The starting design is a helical minibinder of 92 residues, set against an RNA-binding protein from Eubacteriales.

Target sequence: MPFDVSDIVSPTRGHDSGTLLFIVKLEDNYAYLVDGKHRPLSRPKKKNIRHIRRVGRSDCPAAEKIRKGEPLTDSEIRRSLARFATGASEDEGGM

Starting design: PSLPDIIIIILKTILAGVPSKYFPDIQEILVEFFAKKFNLSENQINYIGNRLDEFIRERRRERGEEQEEELELELEDLEDELEEEEEEELHQ

The binder sits across two largely basic patches. Its second and third helices meet the target helix bearing Arg78 and Arg79, while its acidic fourth helix runs along target loops and strands that present His15, Arg39, Arg43 and Lys45. Nothing here is measured in a lab: every structure and every effect is a computed prediction.

## Design 1: N46H+E87D

The N46H+E87D mutant should bind about as well as the starting design, which stays in place. His46 adds a hydrogen bond to target Ser75, and Asp87 keeps the salt bridge to target Arg13 while reaching His51. Extra contacts need not add up to a gain.

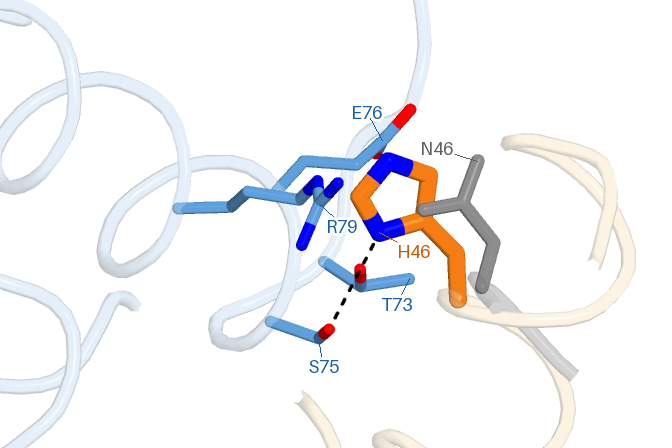
N46H beside target Ser75, Glu76 and Arg79, with the old side chain gray, the new one orange and target residues blue. Here and below, any dashes link polar atoms that lie close in one sampled model; only those that persist from model to model count as bonds in the text.

## Design 2: E42V+N46Q

For E42V+N46Q, predicted affinity is essentially flat, and neither mutation is kept. Val42 gives up salt bridges to target Arg79 and Arg83, while Gln46 rests against target Glu76 as asparagine does. Those bridges seem dispensable here.

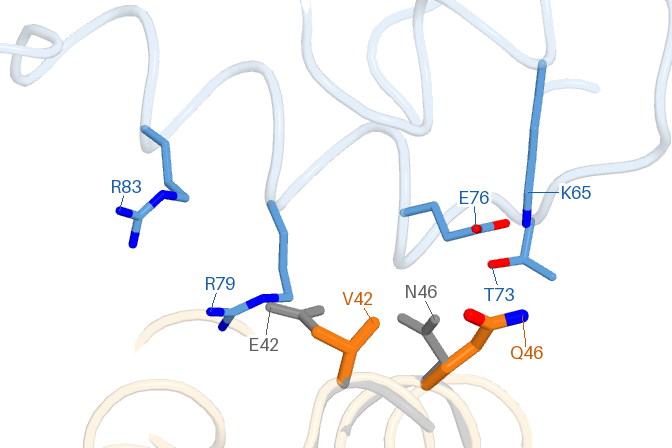
N46Q and E42V with target Glu76, Arg79 and Arg83.

## Design 3: G49S+E87Q

If the binder takes on G49S+E87Q, its predicted engagement is preserved, so the starting design stands. Ser49, in the third helix, only grazes the target. Gln87 loses the salt bridge to target Arg13 but still lies against it, suggesting that this charge is optional.

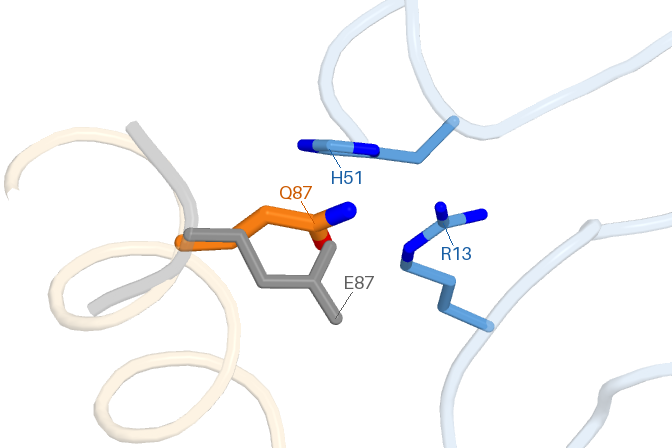
E87Q with target Arg13 and His51.

## Design 4: N46D+L75R

The N46D+L75R mutant is predicted to bind more avidly and becomes the best design so far. Asp46 gains a salt bridge to target Arg79 and a hydrogen bond to Ser75, which plausibly outweigh repulsion from the target's Glu76. Binder Arg75 makes no lasting contact, so Asp46 is the likelier contributor, though the two are not tested separately.

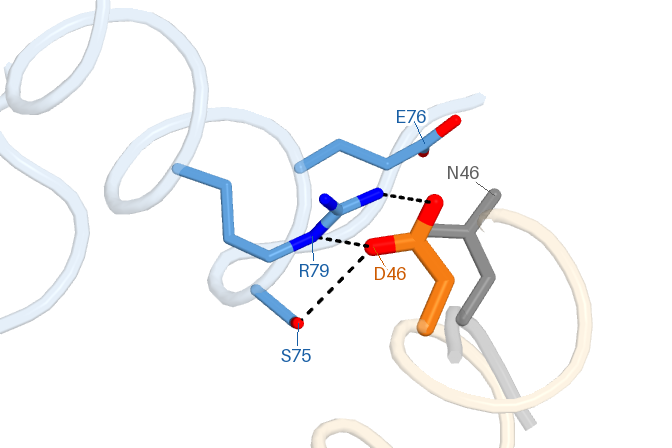
N46D with target Ser75, Glu76 and Arg79.

## Design 5: E42A+D80Y

With E42A+D80Y, predicted affinity goes down, and the pair is dropped. Binder Asp80 hydrogen-bonds to target His15, including its backbone, and pairs with Lys45 and Lys47; tyrosine offers only packing in exchange. Ala42 also loses salt bridges, but Design 2 tolerates that, so suspicion falls on position 80.

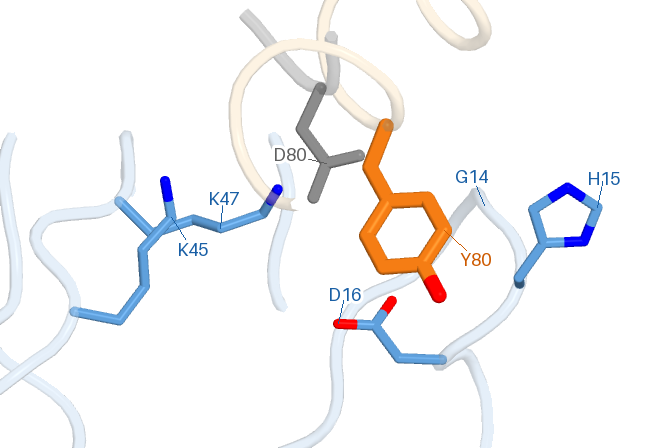
D80Y with target His15, Asp16, Lys45 and Lys47.

## Design 6: D53Q+E76Y

Adding D53Q+E76Y is expected to impair engagement severely, and it is rejected. Beforehand, binder Asp53 pairs with target Arg78, and binder Glu76 bonds to target His38 and Arg39. The mutant cannot be placed reliably on the target, so its contacts are unknown. Removing an acid from each patch may be too much.

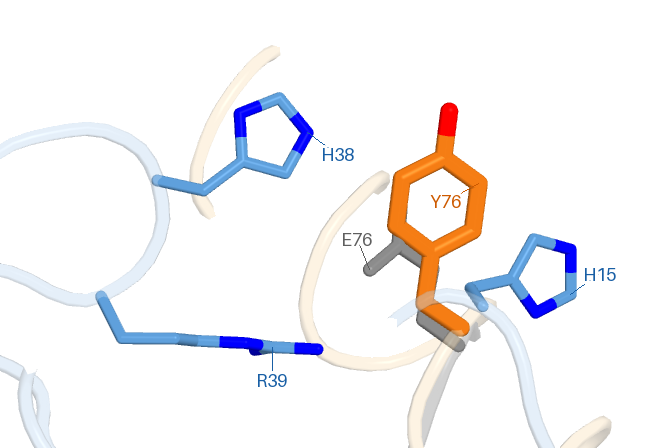
E76Y with target His15, His38 and Arg39.

## Design 7: D46H+D77Q

The D46H+D77Q mutant should bind less avidly than the best design so far and is set aside. Binder Asp77 bridges target Arg39, Arg43 and Lys45, whereas neutral glutamine turns to the backbone of target Lys46. His46 loses the bonds to target Ser75 and Arg79. Either lost charge could explain the decline.

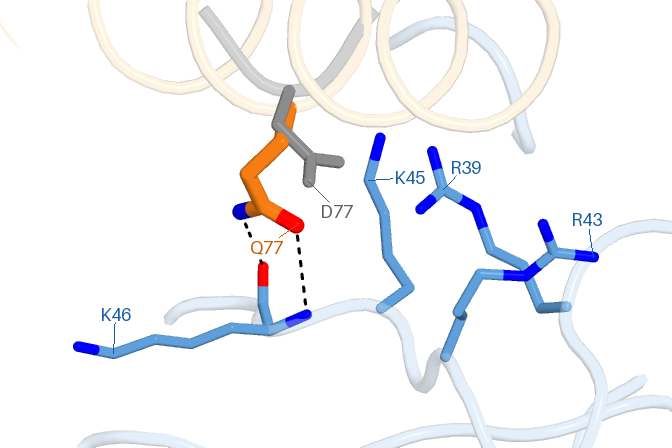
D77Q with target Arg39, Arg43, Lys45 and Lys46.

## Design 8: L73E+E76Q

For L73E+E76Q, predicted affinity falls sharply, and neither is kept. Binder Leu73 nestles against target His38, Arg39 and Arg43; glutamate trades that packing for a salt bridge to Arg43. Gln76 loses the bonds to target His38 and Arg39, and binder Asp77 parts from Arg43. Moving an acid along the helix apparently cannot replace this arrangement.

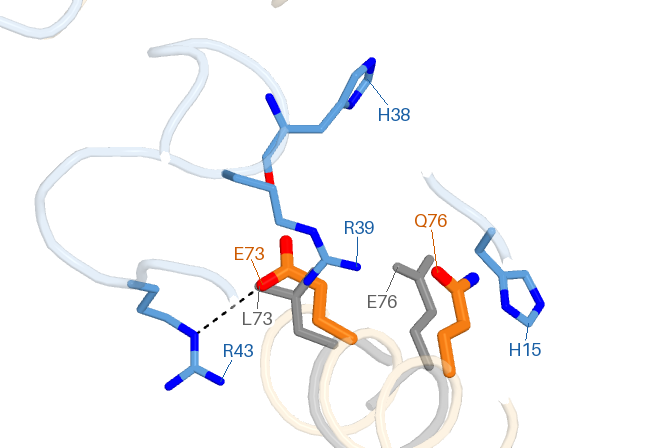
E76Q and L73E with target His15, His38, Arg39 and Arg43.

## Design 9: L73A+E79D

If the binder takes on L73A+E79D, its modelled engagement is greatly impaired, so both are discarded. Ala73 no longer reaches target His38, and binder Glu70 and Asp77 lose their bridges to target Arg43. The shorter Asp79 drops a hydrogen bond to target His15. Leucine may hold Arg43 in place for the neighboring acids.

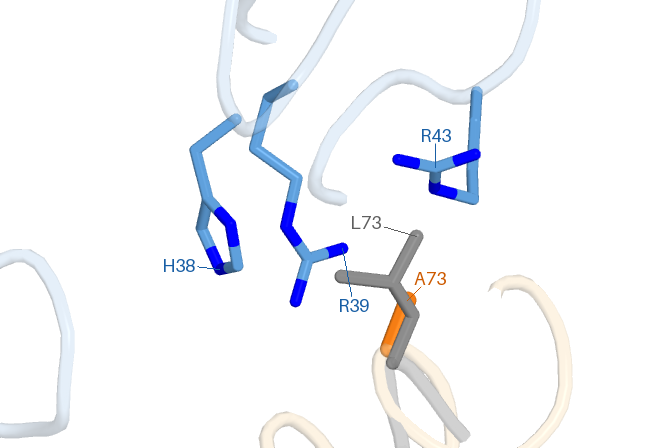
L73A with target His38, Arg39 and Arg43.

## Design 10: D46K+E79D

The D46K+E79D mutant is predicted to bind far less avidly and is dropped. Lys46 forfeits the bridge to target Arg79 and brings positive charge near target Lys65. Asp79 again loses the hydrogen bond to target His15. E79D appears in two large declines, so it may share the blame.

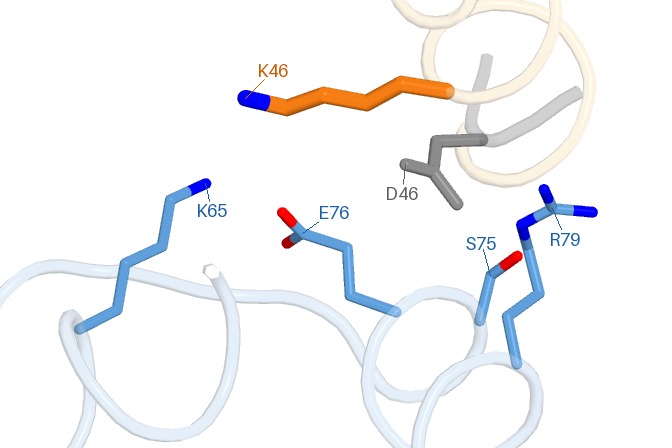
D46K with target Lys65, Ser75, Glu76 and Arg79.

## Design 11: G49A+E70K

With G49A+E70K, predicted affinity is down, and the pair is not kept. Ala49 skims the target much as glycine does. Lys70 loses the salt bridge to target Arg43, as does binder Asp77, making the charge reversal the more probable cause.

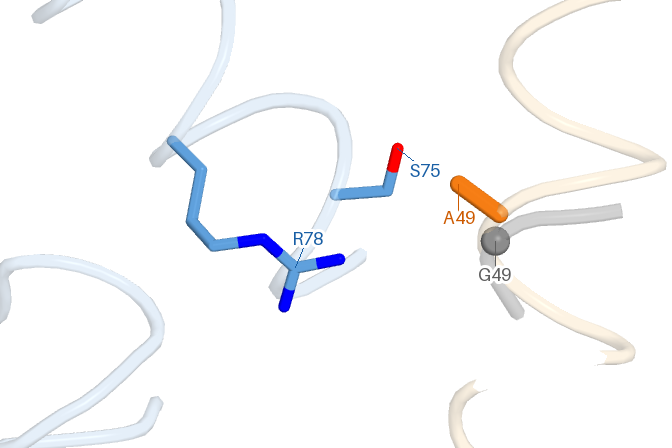
G49A with target Ser75 and Arg78.

## Design 12: P24I+E69I

Adding P24I+E69I is expected to enhance engagement, and both join N46D+L75R in the best design so far. Pro24, in the second helix, has had no stable contact since Design 4. Ile24 lies against target Lys37 and Arg78, and binder Asp25 regains a bridge to Lys37. The long carbon stems of these basic residues plausibly suit a hydrophobic neighbor. Ile69 stays off the interface, though an indirect contribution is possible.

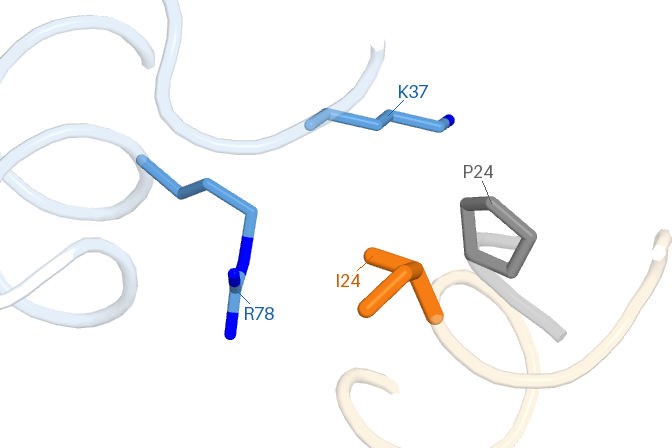
P24I with target Lys37 and Arg78.

## Design 13: D53E+E83D

The D53E+E83D mutant should bind far less avidly and is rejected. Glu53 keeps the bridge to target Arg78 but loses a hydrogen bond to the backbone of target Ser75 and presses against the like-charged Asp74. Binder position 83 hardly meets the target either way. Both charges are conserved, so side-chain length, probably at 53, seems to matter.

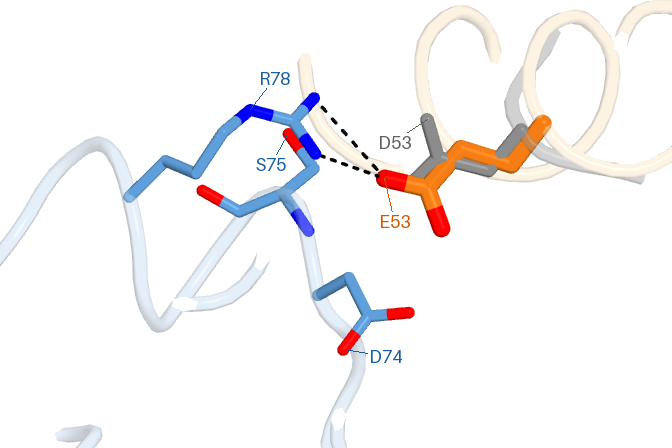
D53E with target Asp74, Ser75 and Arg78.

## Design 14: E76L+E79I

For E76L+E79I, predicted affinity drops steeply, and neither is retained. Leu76 still touches target His15 but cannot bond to His38 or Arg39, and Ile79 loses hold of His15. Binder Asp77 again separates from target Arg43. These loops appear to need polar partners here.

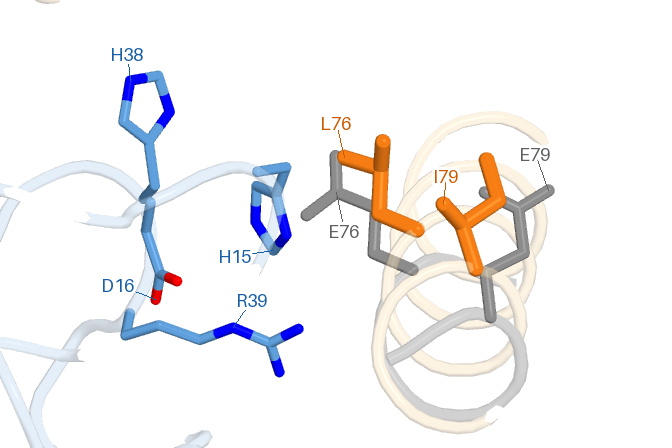
E76L and E79I with target His15, His38 and Arg39.

## Design 15: D25E+D80V

If the binder takes on D25E+D80V, its predicted engagement is badly impaired, so the pair is discarded. Glu25 loses the bridge to target Lys37. Val80 abandons the target's His15 backbone and the bridges to Lys45 and Lys47. A new bridge from binder Glu81 to Lys45 evidently does not compensate.

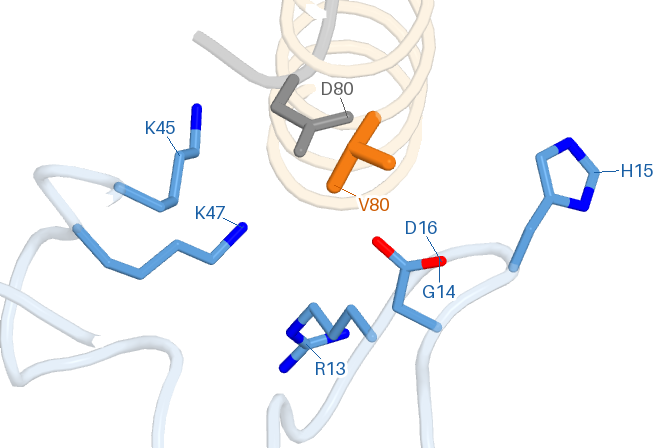
D80V with target Gly14, His15, Lys45 and Lys47.

## Design 16: E28D

The E28D mutant is predicted to bind more avidly and becomes the best design so far. As a lone mutation, it earns the credit. Both acids lie against target Arg78 from the second helix and form a salt bridge with it, so the contacts do not explain the gain.

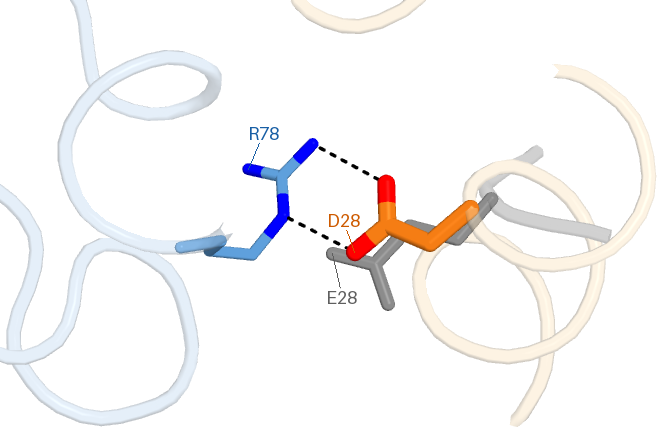
E28D with target Arg78.

## Design 17: E87M

With E87M, predicted affinity is about level, and the mutation is not kept. Methionine stays against target Arg13 without the salt bridge. Together with the aspartate and glutamine variants, this suggests a permissive position near the end of the fourth helix.

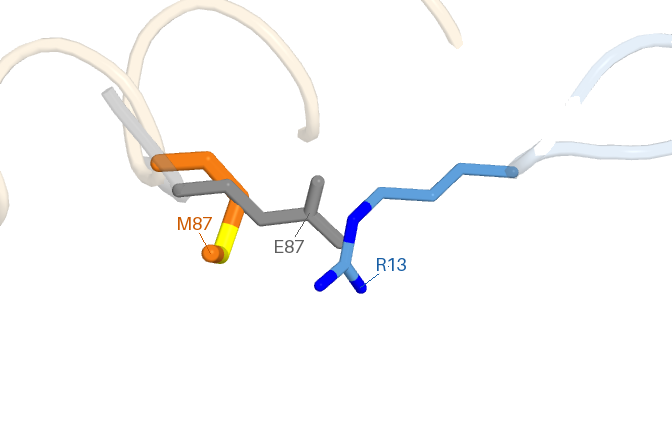
E87M with target Arg13.

## Design 18: R57K

Adding R57K is expected to leave engagement much the same, so binder Arg57 stays. Lysine loses the salt bridge to target Asp74, while binder Asp80 regains a hydrogen bond to target His15. The bridge may matter little, or the changes may offset each other.

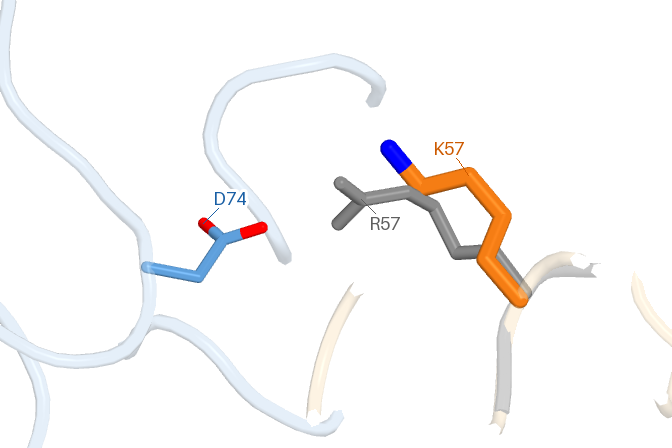
R57K with target Asp74.

## What the predictions favor

The overall best is Design 16, carrying P24I+E28D+N46D+E69I+L75R. Its interface is modelled with confidence, and it is predicted to bind far better than the starting design.

Final sequence: PSLPDIIIIILKTILAGVPSKYFIDIQDILVEFFAKKFNLSENQIDYIGNRLDEFIRERRRERGEEQEIELELEREDLEDELEEEEEEELHQ

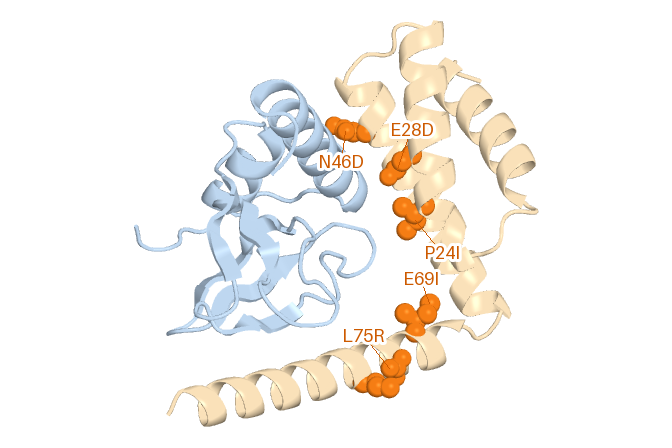
The final complex, with the target pale blue, the binder pale orange and side chains that differ from the start as orange spheres.

The predictions favor well-placed acids supported by a little hydrophobic packing, although paired mutations leave most individual roles inferred. On the binder's fourth helix, that means Leu73 against target His38, Arg39 and Arg43, flanked by binder Glu70, Glu76 and Asp77. Binder Glu79 and Asp80 secure target His15, with Asp80 also pairing with target Lys45 and Lys47.

Around target Arg78 and Arg79, the predictions favor aspartate at binder positions 28, 46 and 53, along with binder Ile24 and Asp25 beside target Lys37. Binder positions 42, 57 and 87 appear more forgiving, despite their salt bridges.

The changes to avoid are neutralizing or reversing the central acids, swapping them for hydrophobic or aromatic residues, and making Leu73 small or charged. Even aspartate and glutamate should not be assumed interchangeable, since this target appears to select for reach as well as charge.